# Shaping a minibinder against a bacterial TPP-binding domain

The target is a bacterial protein containing the N-terminal TPP-binding domain found in thiamine pyrophosphate enzymes. The binder was a 65-residue miniprotein with three helices.

Target sequence: MTASVEAKHPETATPGAAPAASEKQWPDQVYDVLKAAGISHMSYVPDAGHTTLIRRFSADPEVVANVLTTEEEGIAVAAGSWLGGKRSVVLMQSSGVGNCINMLSLPVQARFPLLVLVTMRGEWAEFNPWQVPMGQATEASLKSIGLKVLRAETGPDLVETVAQAALMAFDADQQIAVLIGQRLLGKKKW

Starting binder: MELEIIDYFAVMEQVVEDFNRQEDSPIVKEFQEAVRKVRNSDGKITSEERRAMYKEVFLKFLEEL

This is the structural model for those sequences.
Amino acid sequence: MTASVEAKHPETATPGAAPAASEKQWPDQVYDVLKAAGISHMSYVPDAGHTTLIRRFSADPEVVANVLTTEEEGIAVAAGSWLGGKRSVVLMQSSGVGNCINMLSLPVQARFPLLVLVTMRGEWAEFNPWQVPMGQATEASLKSIGLKVLRAETGPDLVETVAQAALMAFDADQQIAVLIGQRLLGKKKW
Amino acid sequence: MELEIIDYFAVMEQVVEDFNRQEDSPIVKEFQEAVRKVRNSDGKITSEERRAMYKEVFLKFLEEL
């Protein structure tokens, strides 16, 4: 059985050629950075903020995309991936961080490489009040359990930040969360 | 012995489940002992050695499943 109900599909989709010198959209640039870092596993609970990464990795024949039932399951996948000699990224929304706090003790104590990208809610023009408490608590919660937390508010900053986060996670065996500011997500769909 | 990554997923999911339920589990206890050795090594255990230590624990318990 594959890691998910949906088998990874062979796709003819080609990453678009970079526009001449002008602009590749930052979600595609983040994908390129993660691919260059050797990501072969991507785990997620569906979230509109990660749409481009989910689509691109799910279509990538070199990557196993794992849909999760809860975000803490992604921590197990990341640990298993590392034990198997592979590199993974976990995608979640800020509310999903709340589902992981206790479980994050494991990678921190065992020193498993971990790279999590978190789309932030509850901080910028948020219309869903249930997102606000965890959104406001996300950074503090991650820091308190022992993750290194990086944050980006613009596309270029995010691309650079993700590249550095991948080096810290996989070359230095650190536990890294990159917070993607809601203001960035609201200006452009991911 | 080299295990398939899916076998590591199975073991790690069991470890996570036992951890969340705070059950008295031999695999969790063995894994915690390995973690304690890593933490007490003052960085002398390399990343590759750490991975090998954890794989040895998990391989043992996969053979018992």

The site was largely helical. It included a target stretch from E72 to K86, another from N102 to F112, and the outlying H41 and D173. All structures and binding outcomes here were predicted by computation, and none was measured. Each variant was built from, and compared with, the working design, meaning the best one so far.

## Helix 1 and the polar contacts of helix 3

The binder substitutions I5→K and F9→L left predicted affinity about the same. K5 gave up isoleucine's contacts with the target's H41, S81 and K86, while L9 kept V77 and G80 but lost S81. The aromatic ring at position 9 appeared dispensable.

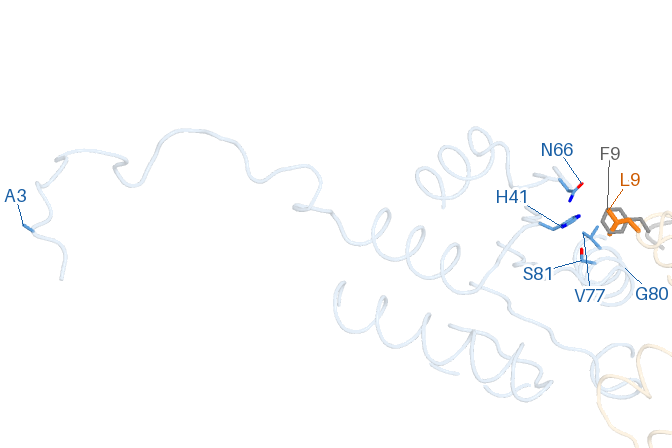
F9→L beside target H41, V77, G80 and S81, with the old side chain in gray, the new one in orange and target residues in blue. In every panel, a dashed line is a polar contact in that particular model; the description keeps to bonds found in a majority of the models.

With E13→A, R50→I and L62→V, predicted affinity again held steady. I50 lost arginine's salt bridge to target D173 and its hydrogen bond to the R111 backbone. A13 removed a negative charge near target E73, which may have compensated. Position 62 stayed off the interface.

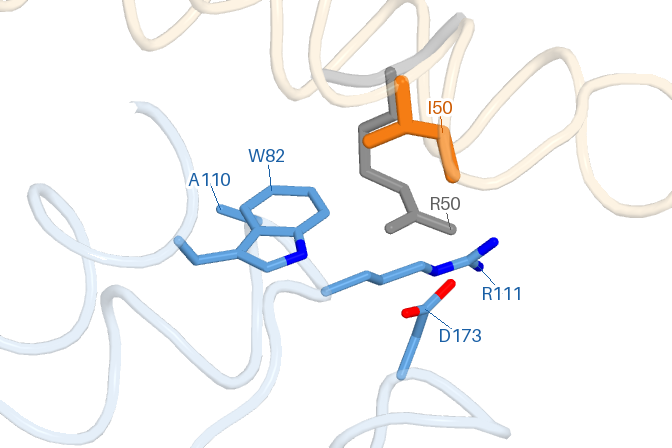
R50→I with target W82, A110, R111 and D173.

Pairing I5→N with V15→M made little difference to predicted affinity. N5 traded isoleucine's nonpolar contacts for a hydrogen bond to target H41, and M15 lost a faint touch on L106. Position 5 seemed able to accept a polar side chain.

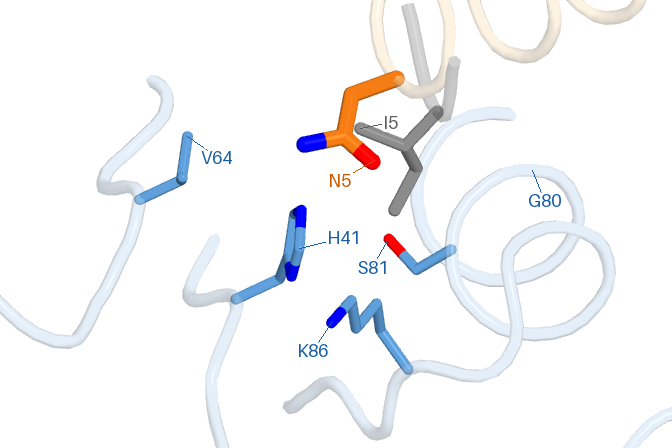
I5→N near target H41, S81 and K86.

A10→R and R51→K increased predicted affinity, and this variant became the working design. Position 10 had no stable target contact before or after. K51 still lay against target W82 and L83, but without arginine's hydrogen bond to the W82 backbone. The contacts do not explain the gain.

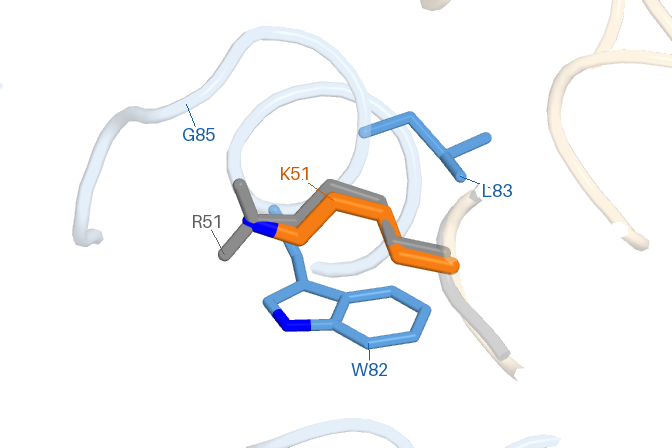
R51→K next to target W82 and L83.

## Around target M103 and the Q109–R111 stretch

Predicted affinity decreased with V16→G, N20→L and Y54→F. V16 had rested against target E72, A76 and M103, whereas glycine, which also tends to destabilize helices, only grazed M103. L20 met N102 but lost the hydrogen bond to E72, and F54 had no hydroxyl to offer the A110 backbone. Any of these losses could have mattered.

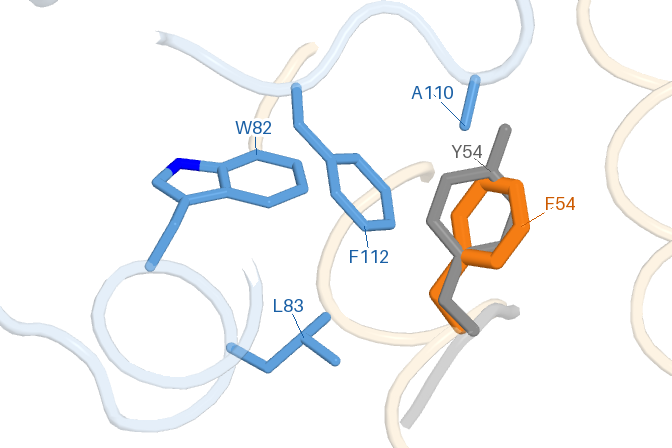
Y54→F among target W82, L83, A110 and F112.

The combination of V35→H, R39→Y and S47→R also lowered predicted affinity. H35 hydrogen-bonded to target Q109 but lost valine's contact with A110. Y39 abandoned arginine's hydrogen bond to Q109 and its contact with R111. R47 replaced serine's hydrogen bond to D173 with a salt bridge and bonded to the F170 backbone, yet the new polar links apparently could not offset the losses.

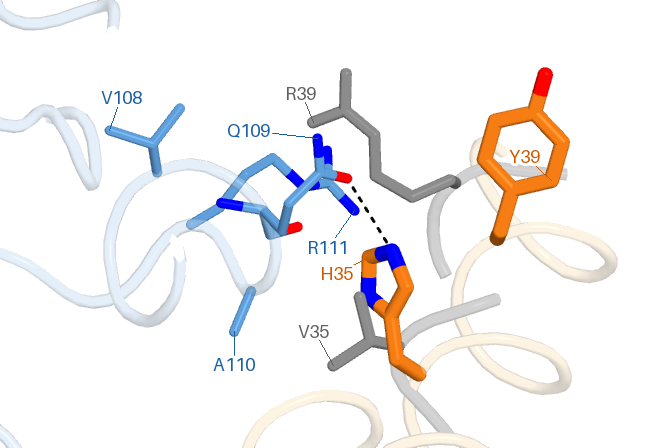
V35→H and R39→Y facing target Q109, A110 and R111.

M12→R, V16→A and F19→W brought a decrease in predicted affinity. The original side chains had covered target A76, A79, N102 and M103, among others. Their replacements made only glancing contacts, and the binder shifted position. A charge at 12 and altered bulk at 16 and 19 probably suited this largely nonpolar surface poorly.

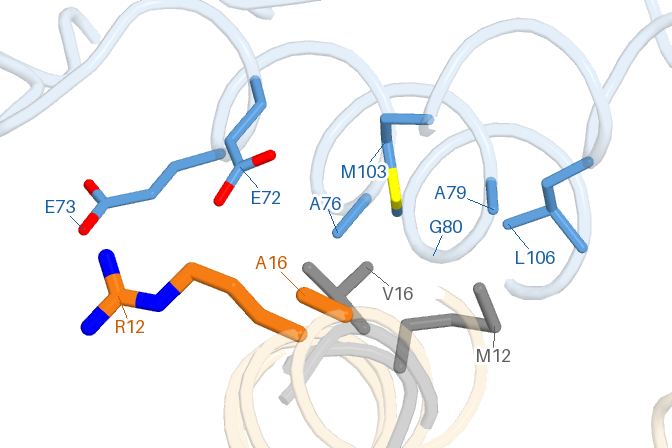
M12→R and V16→A near target A76, A79, M103 and L106.

## Helices 2 and 3 and the binder's aromatic residues

V38→L with F58→Y decreased predicted affinity sharply. The binder could no longer be placed reliably, so its new contacts are unknown. V38 had only brushed target R111, while F58 had leaned on L83. Extra bulk at either position may have upset the helical bundle.

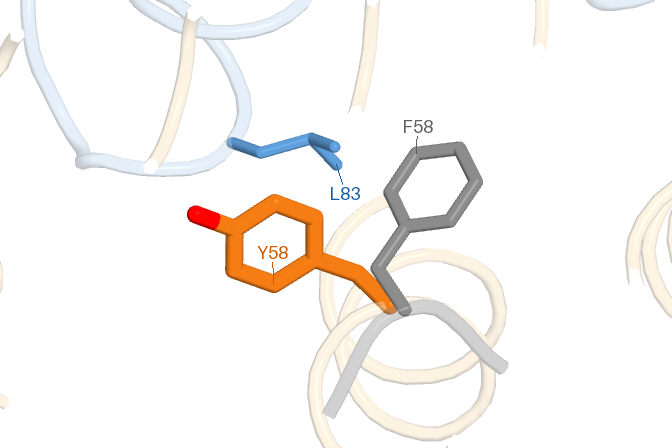
F58→Y beside target L83.

For R39→H and Y54→D, the decrease in predicted affinity was also large, with no trustworthy binding arrangement. R39 had hydrogen-bonded to target Q109, and Y54 had touched W82 and A110 while bonding to the A110 backbone. A short, charged aspartate would be a poor stand-in for that ring, though histidine's shorter reach may have contributed.

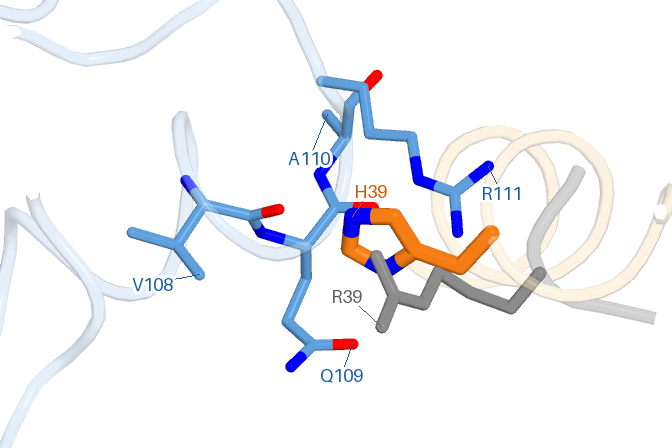
R39→H near target Q109, A110 and R111, with the variant laid onto the earlier design's pose.

Combining F19→Y and R39→Y reduced predicted affinity. Y19 only skimmed target N102 and M103, where phenylalanine had sat snugly. Y39 touched Q109 but lost the hydrogen bond and the R111 contact. Both positions seemed sensitive to side-chain shape.

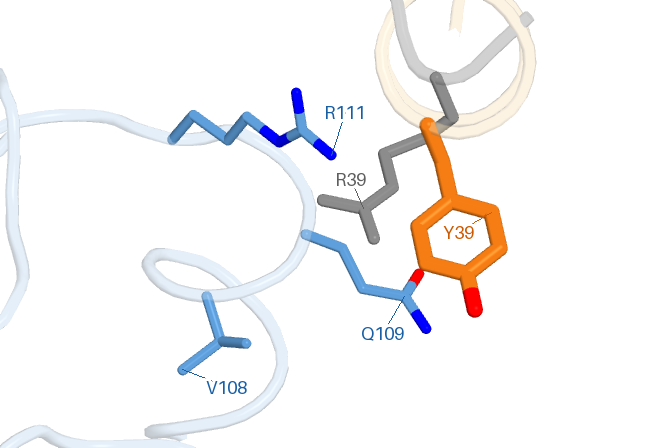
R39→Y with target V108, Q109 and R111.

Predicted affinity fell when F19→V was paired with F58→Y. V19 no longer reached target N102 or M103, and Y58 lost L83. This time the binder could still be placed, so F58→Y alone was unlikely to account for the earlier collapse alongside V38→L.

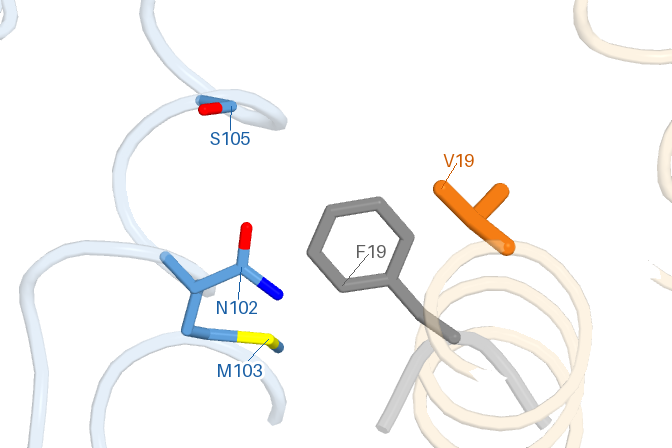
F19→V near target N102, M103 and S105.

## Along the target's A76–K86 stretch

F9→W and F31→N produced a large decrease in predicted affinity and left the binder's placement uncertain. F9 had fitted against target H41, V77, G80 and S81, where tryptophan may have been too large. F31 had touched L106 and may also have supported the binder's core, a role ill suited to polar asparagine.

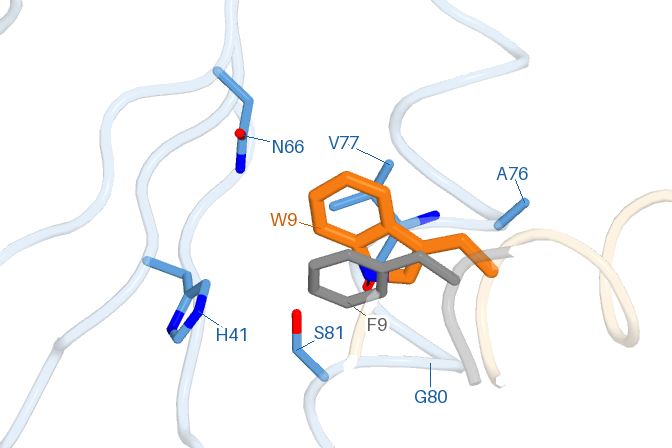
F9→W against target H41, V77, G80 and S81.

With I5→T, F9→I and K55→R, predicted affinity increased greatly, and all three were carried forward. T5 left target S81, kept K86 and hydrogen-bonded to the G84 backbone. I9 retained just V77 and G80 from phenylalanine's wider footprint. R55 preserved lysine's contact with L83 and added a hydrogen bond to its backbone. Carbonyls at a helix end often lack partners, which could explain the benefit, but no substitution was tested alone.

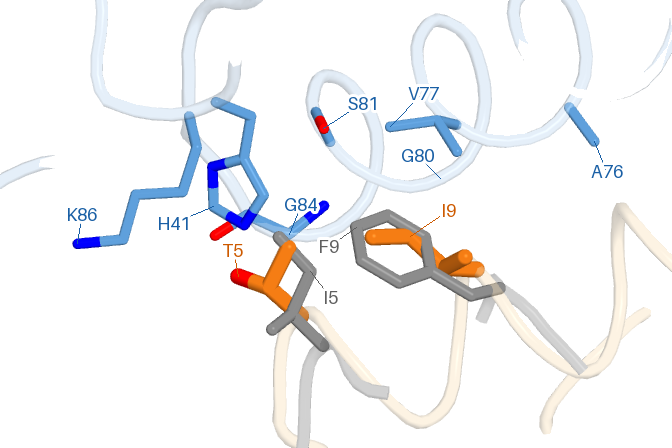
I5→T and F9→I with target V77, G80, S81, G84 and K86.

E13→L together with Y54→F decreased predicted affinity. L13 removed the like-charge pairing with target E73 and touched both E73 and A76. F54 gained F112 but again lost W82 and the hydrogen bond to the A110 backbone. Both variants containing F54 had declined, suggesting that the hydroxyl mattered.

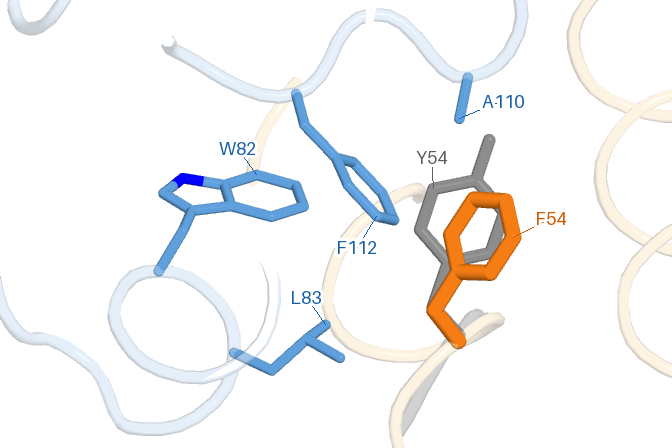
Y54→F with target W82, L83, A110 and F112.

Predicted affinity was essentially unchanged by Y8→F and E13→R. F8 kept tyrosine's contacts with target G80, L83 and G84. R13 turned a likely repulsion from E73 into a salt bridge but lost A76. The charge pair brought no evident benefit, perhaps because water competed for it.

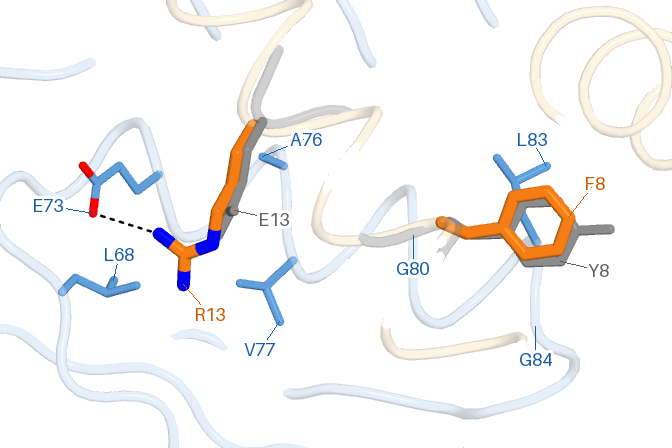
Y8→F and E13→R near target E73, A76, G80, L83 and G84.

Y8→L and L59→K raised predicted affinity, and both joined the working design. L8 kept target G80 and L83 while releasing G84, and position 59 stayed clear of the target. A smaller side chain may have fitted better at 8, but the contacts alone do not account for the increase.

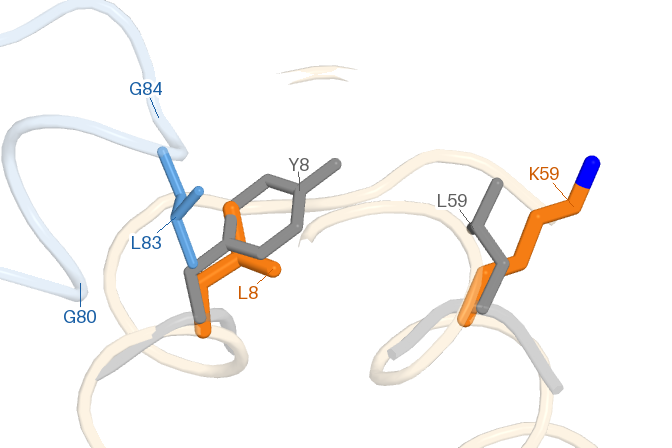
Y8→L beside target G80, L83 and G84.

## What this target wants

That last variant was the best overall, with a confidently modelled interface and much higher predicted affinity than the start. It carried I5→T, Y8→L, F9→I, A10→R, R51→K, K55→R and L59→K.

Final binder: MELETIDLIRVMEQVVEDFNRQEDSPIVKEFQEAVRKVRNSDGKITSEERKAMYREVFKKFLEEL

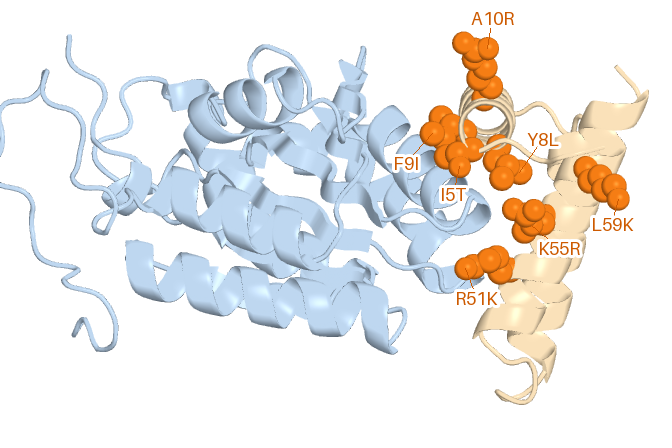
The final complex, with the target in pale blue, the binder in pale orange and the substituted side chains as orange spheres.

On binder helix 1, the predictions favored aliphatic side chains along the target's A76–L83 surface: L8, I9 and M12. They also favored keeping V16 and F19 against target M103, and N20 bonded to E72. On helix 2, the preferred set was F31 against L106, V35 against Q109 and A110, and the long R39 reaching Q109.

Hydrogen bonds to the target backbone marked the best design, from binder T5 to G84, R55 to L83 and Y54 to A110. Binder K51 and F58 helped enclose target L83. S47 and R50 engaged D173, although R50 appeared replaceable, and added salt bridges at 13 or 47 came with no predicted gain.

The predictions argued against shrinking V16, replacing F19, R39 or Y54, and adding a hydroxyl at 58. They also disfavored tryptophan at 9, leucine at 38, and polar or charged residues at 12 and 31. Because substitutions always came in groups, these preferences remain inferences.